# Shaping a nanobody against Mlr0862

Our target is Mlr0862, a protein from an unclassified Aureimonas, and the sequence here may be one domain of it. The site we are looking at is a mostly helical surface mixing hydrophobic, polar and charged residues.

The target: MVKKGFETDATIDDQATSLAIEGLSFVASDTVLFNRFLRLTGLELENLRDAAGEPAFLAGVLDFIIGDETTLEEFAAHAGVRPQDVAAARRAFGTDYAESFS

Our starting nanobody: QVQLVESGGGLVQPGGSLRLSCVDSRSISDYVNVNWYRQAPGKERELVAALILDIITYYADSVKGRFTISRDNAKNTVYLQMRDLKPEDTAVYYCNLIAPDDYGQSPWGQGTQVTVSS

Modelled complex:
Amino acid sequence: MVKKGFETDATIDDQATSLAIEGLSFVASDTVLFNRFLRLTGLELENLRDAAGEPAFLAGVLDFIIGDETTLEEFAAHAGVRPQDVAAARRAFGTDYAESFS
Amino acid sequence: QVQLVESGGGLVQPGGSLRLSCVDSRSISDYVNVNWYRQAPGKERELVAALILDIITYYADSVKGRFTISRDNAKNTVYLQMRDLKPEDTAVYYCNLIAPDDYGQSPWGQGTQVTVSS
Repeated sequence: MVKKGFETDATIDDQATSLAIEGLSFVASDTVLFNRFLRLTGLELENLRDAAGEPAFLAGVLDFIIGDETTLEEFAAHAGVRPQDVAAARRAFGTDYAESFS
Repeated sequence: QVQLVESGGGLVQPGGSLRLSCVDSRSISDYVNVNWYRQAPGKERELVAALILDIITYYADSVKGRFTISRDNAKNTVYLQMRDLKPEDTAVYYCNLIAPDDYGQSPWGQGTQVTVSS
């Protein structure tokens, strides 16, 4: 698959990271979503500071959003993107990283 | 008439510092997330910094190590401290405050202009 543009990796990671942070902000602002996110991930509030610096955590936020169609549609509308753009951001975190380490 | 007001911008030389402020008629303790965005002429608005649940901080790579987001509930103010400013930081800066269980974004203020020029 052809990577986009000449400087795609750094630009894609920055854009995907920014969208994931917006996703976390969206989830954290909704009491029901946030409580469910904490329950599913097993995280506590005090752990979030350390976790937020990890790409795996940010990918997990996007996975949480994508895993529920209503949540995904609401977040996409909030962020001014399409649901497919959220999925593309998620892929930027996972695919290249997993193969290089196996 | 709830209005979000950014201030503290101005003209500064490269390497200089500015501290932006953001206030709202509602107490800032009502907000769970604080975001700072900027928009340069002809560019889309971009997320520069975020403070989520007073626990998680995020900075765009272009400003990491130079900008610091904070809030002071006693002074009812949100801050963006900018150091080592560069011409690339020239933009209108906007704060965005998000209340819990508010299904719409807070309205955008008019922003505050930061111009970094030699």

Each chain is numbered sequentially, without an antibody scheme. Every structure and outcome is computed, and none has been measured. Edits are always to the binder, and each mutant is compared with its parent, the best design so far.

## The CDR2 and CDR3 loops

We begin with G104P in CDR3, and this binder is a stronger predicted hit than the parent. Neither glycine nor proline holds a contact with the target, so contacts don't explain it, though proline may stiffen the loop. We carry G104P forward.

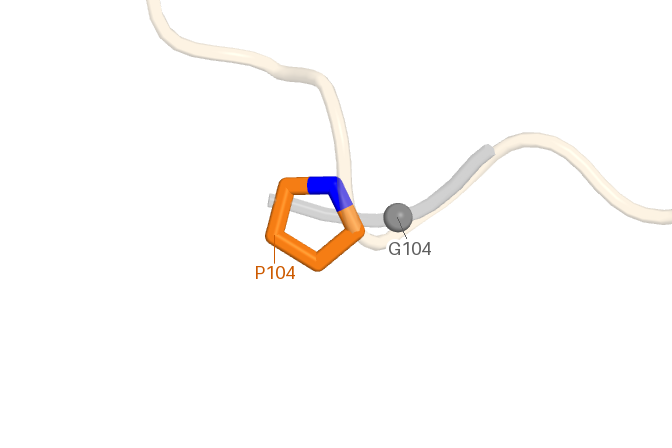
G104P, with no target residue near enough to draw; close-ups show old side chains gray, new ones orange and target residues blue. In every panel, a dashed line is a polar contact in that particular model; the discussion ignores those that don't recur across predictions.

As a result of I52Y, I55F and Y103H, predicted affinity decreases sharply. In the parent, I52 rests against target L24 and S25, and I55 against target L45, L48 and R49. Aromatic rings may be too bulky there, but the mutant cannot be placed reliably, so we can't tell.

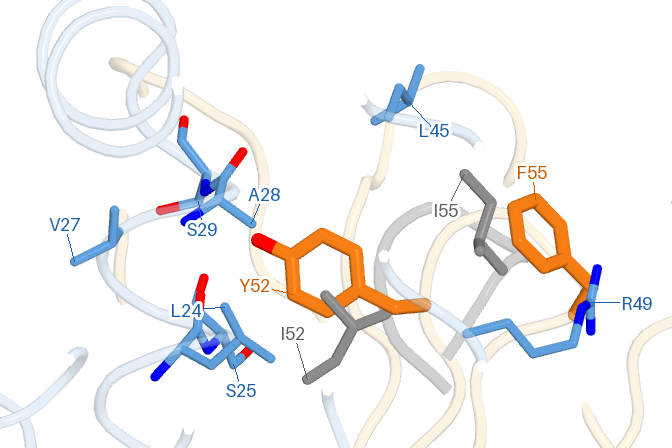
I52Y and I55F laid onto the parent's pose, near target L24, S25, L45 and R49.

From what the model says, combining I55G, I98P and D102S likely has no effect on binding. Glycine gives up the packing of I55, P98 only grazes target S25 and S29 as isoleucine did, and position 102 still has no partner. We keep the parent.

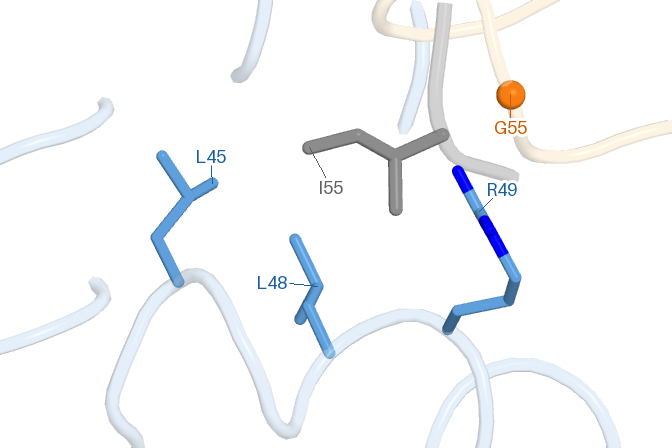
I55G beside target L45, L48 and R49.

Once V34M, I98P and D102S are made, the modelled interaction is greatly strengthened. P98 now nestles against target E22, F75, H78 and A79. S102 hydrogen-bonds to target D30, which aspartate would tend to repel. M34, in CDR1, makes no lasting contact. The previous mutant shares both CDR3 edits, so their benefit seems to depend on having M34, I55 or both. This is our new parent.

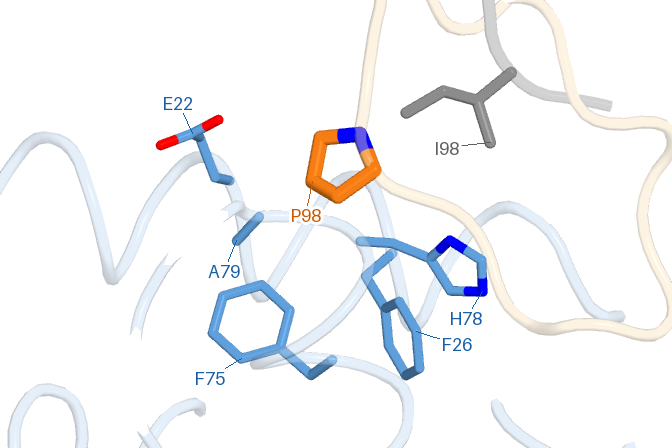
I98P, with the old binder laid onto the new pose, among target E22, F75, H78 and A79.

The predicted outcome for the reversal P98I, against that parent, is a large loss. The pose shifts, and isoleucine merely brushes target S25 and S29. This single edit shows that proline matters, probably because its compact ring fits by target F75 and H78 while constraining the loop.

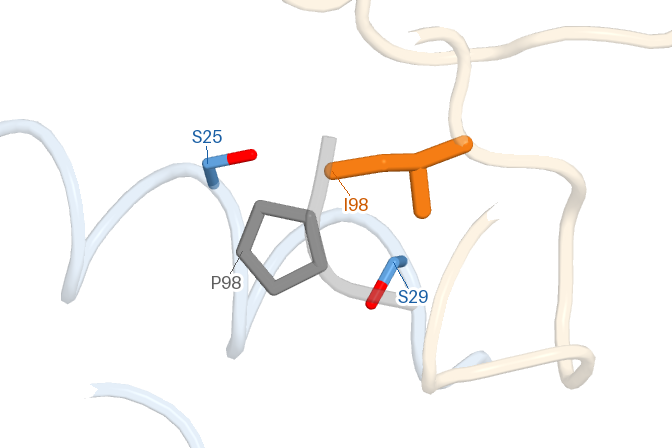
P98I, with the old binder laid onto the new pose, near target S25 and S29.

The binder with A99S is a much weaker predicted hit than the parent. Alanine only skims the target, yet with serine, L97 leaves target S25, P98 leaves target E22, and D101 loses its backbone hydrogen bond to target E74. The added hydroxyl may unsettle the whole loop.

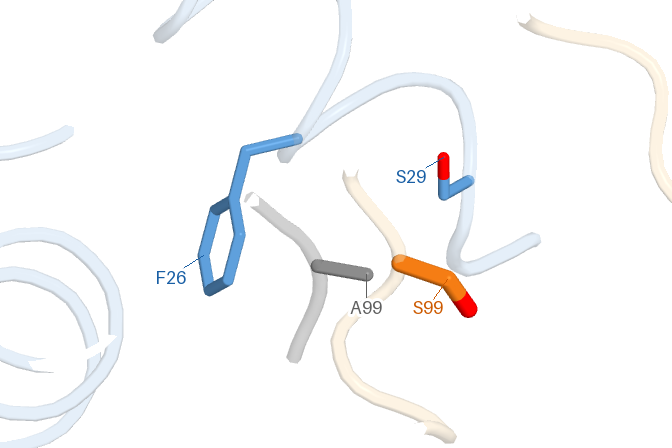
A99S beside target F26 and S29.

As a result of I56M, L97K and Y103D, computed affinity falls steeply. M56 still finds hydrophobic partners in target L24, L48 and F57, but K97 and D103 lose the packing on target S25 and S29. The new charges may be poorly suited, although no edit is isolated.

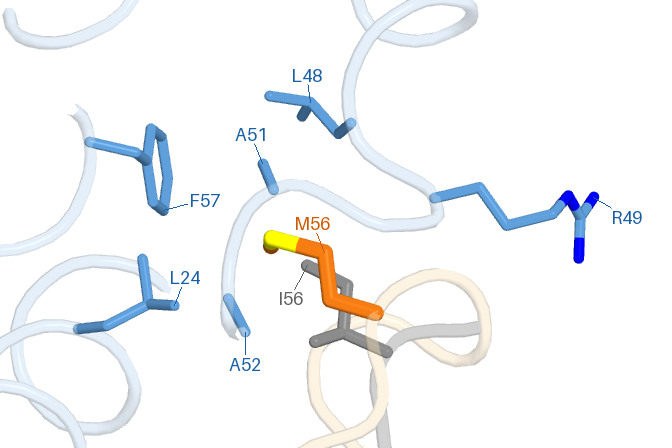
I56M among target L24, L48, A52 and F57.

## Around target A28 and F34

From what the model says, L53Y with I55E and P98V likely diminishes binding greatly. Y53 keeps leucine's partners, target A28 and F34. But E55 loses the packing on target L45 and the backbone bond to target R49, and V98 leaves proline's niche as the pose shifts. Either loss could be responsible.

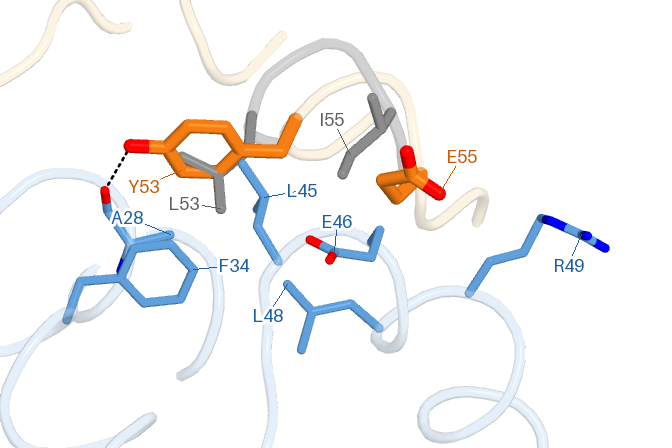
L53Y and I55E near target A28, F34, L45 and R49.

Once L53R, P98H and P100Y are made, the predicted interaction is badly undermined. R53 retains the packing and adds a hydrogen bond to the backbone of target A28. The pose shifts again, however: H98 scarcely reaches the target, and Y100 loses proline's hold on target F26 and D30. That suggests the trouble lies in CDR3.

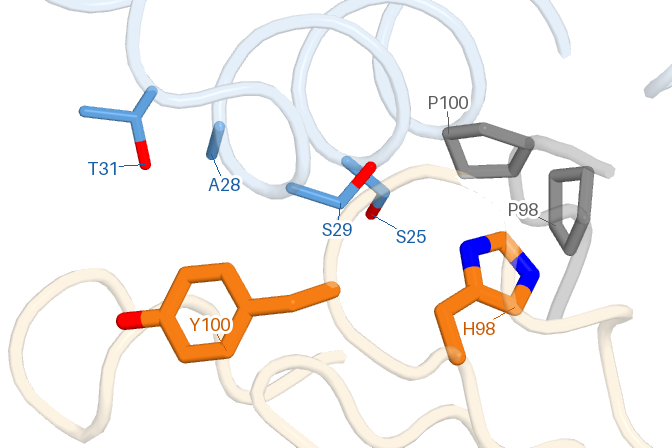
P98H and P100Y, with the old binder laid onto the new pose, near target S25, A28, S29 and T31.

For L53E, I55F and Q105L, the computed outcome is a heavy loss against the parent. E53 puts a charge beside target F34 and lets go of target A28. F55 loses the backbone bond to target R49, and L105 still touches target H78 but lacks glutamine's hydrogen bond. All three may contribute.

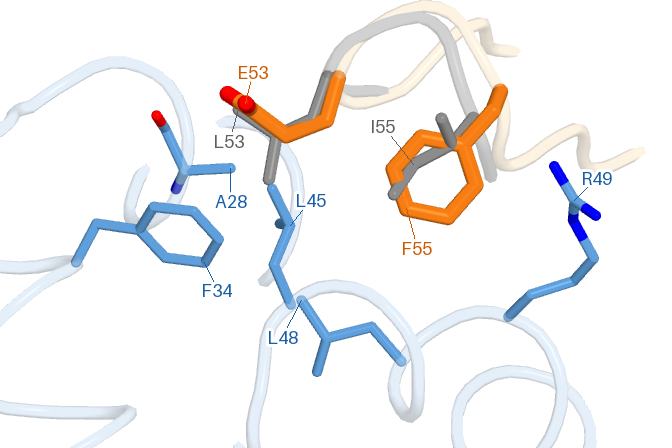
L53E and I55F near target A28, F34, L45 and R49.

Now take L53I alone: this binder is a far weaker predicted hit. Isoleucine keeps target F34 but loses target A28, and the backbone bonds to target R49 and E74 disappear. The two side chains are isomers, so shape seems to matter here beyond hydrophobicity.

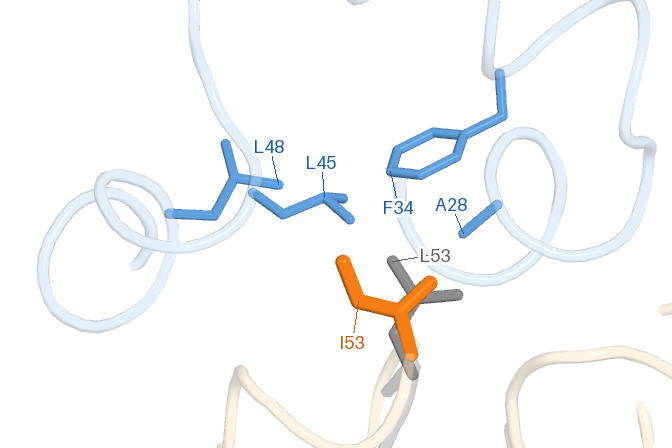
L53I beside target A28 and F34.

With L53Y, I55Y and A99Y, expected affinity decreases greatly. Y53 bonds to the backbone of target A28 but leaves target F34, and Y55 hardly reaches target L45. Y99 gains packing on target F26 and H78, yet L97 loses target S25 and D101 its bond to target E74. The rings may displace more than they add.

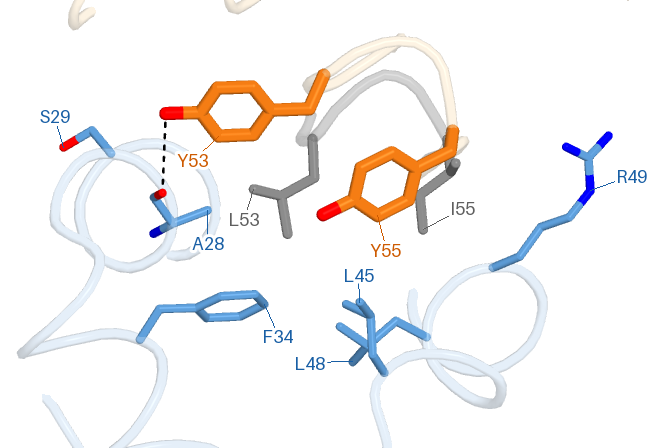
L53Y and I55Y near target A28, F34, L45 and R49.

## From target I21 to D30, and the helix bearing H78

The model says that A99S with P100R and Q105N likely diminishes binding. R100 forms salt bridges with target D30 and E74, while the shorter N105 loses target H78. The drop is milder than for A99S alone, so arginine may compensate in this acidic patch, though we don't see it by itself.

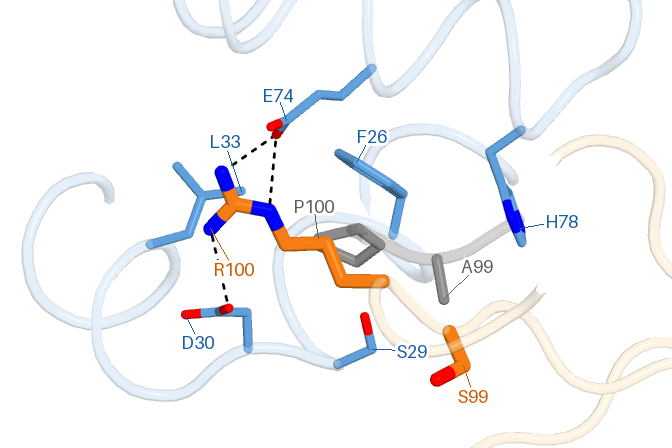
P100R and A99S among target F26, D30, L33, E74 and H78.

Once Y31F, A50L and Y58L are made, the modelled interaction is severely weakened. In the parent, Y58 lies against target T17 and I21, A50 just reaches that same isoleucine, and Y31 has no stable partner. Crowding at 50 or losing the ring at 58 could matter, but there is no trustworthy pose to check.

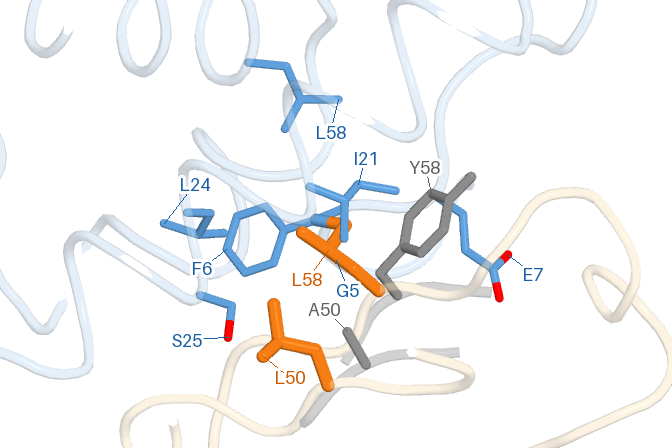
Y58L and A50L with target residues including I21, L24 and S25.

The predicted outcome for N33K, A99L and S102N is a large loss relative to the parent. N33 and A99 both sit close to target S29, perhaps leaving little room for longer side chains, and S102 supplies a hydrogen bond to target D30. This mutant also lacks a dependable pose, so the cause stays open.

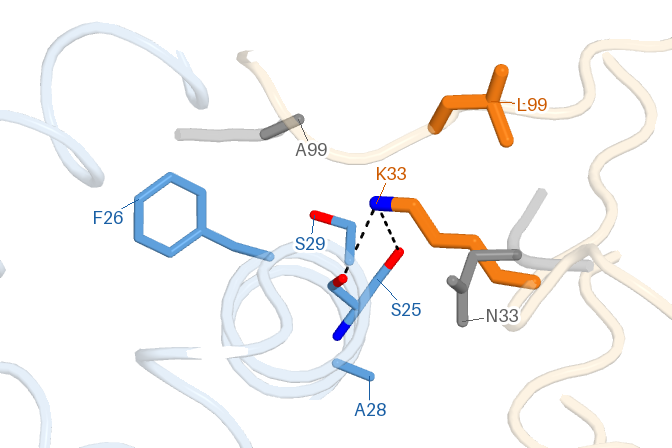
N33K and A99L near target S25, F26, A28 and S29.

The binder with P98G is a much weaker predicted hit than the parent. Glycine only glances off target S29, the pose shifts, and L97 and P100 come away from target S25 and F26, respectively. Being small is apparently not enough, since glycine offers neither proline's packing surface nor its rigidity.

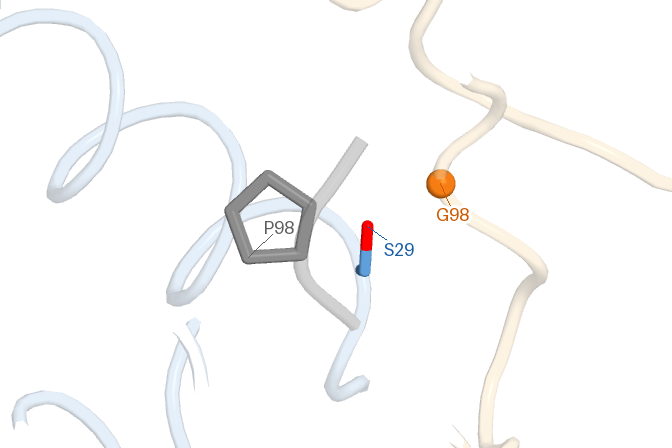
P98G, with the old binder laid onto the new pose, beside target S29.

## The whole interface

Our best design carries V34M, I98P, D102S and G104P. It is predicted to bind far better than the start, with a confidently modelled interface.

Its sequence: QVQLVESGGGLVQPGGSLRLSCVDSRSISDYVNMNWYRQAPGKERELVAALILDIITYYADSVKGRFTISRDNAKNTVYLQMRDLKPEDTAVYYCNLPAPDSYPQSPWGQGTQVTVSS

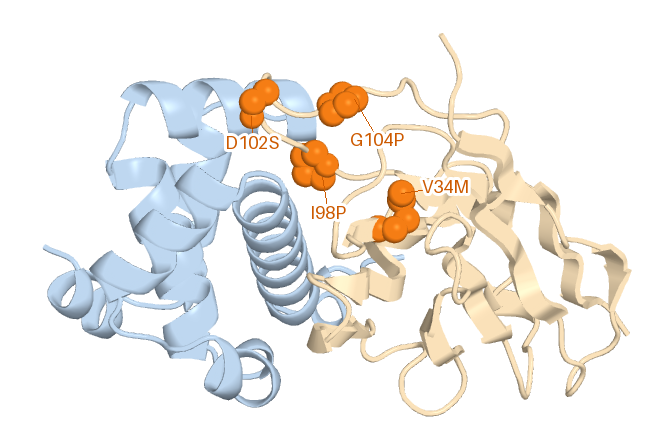
The final complex, with the target pale blue, the binder pale orange and side chains that differ from the start as orange spheres.

So what does this target want? In CDR3, the predictions favor proline at 98, seated against target E22, F75, H78 and A79, followed by a small alanine. They favor keeping nonpolar L97 on target S25 and P100 on target F26, with polar S102 and Q105 bonding to target D30 and H78, though these four change only in combinations.

In CDR2, they favor leucine at 53 for target A28 and F34. The best design also keeps isoleucines at 52, 55 and 56 for target L24, L45 and L48, and aromatic Y58 for target T17 and I21. Away from the contacts, proline at 104 is favored, while the share of M34 is uncertain.

The predictions argue against replacing P98, enlarging A99 or swapping L53 even for its isomer. More tentatively, they disfavor aromatic or charged side chains at 53 and 55. A new contact here seems a poor trade if it disturbs how CDR3 sits.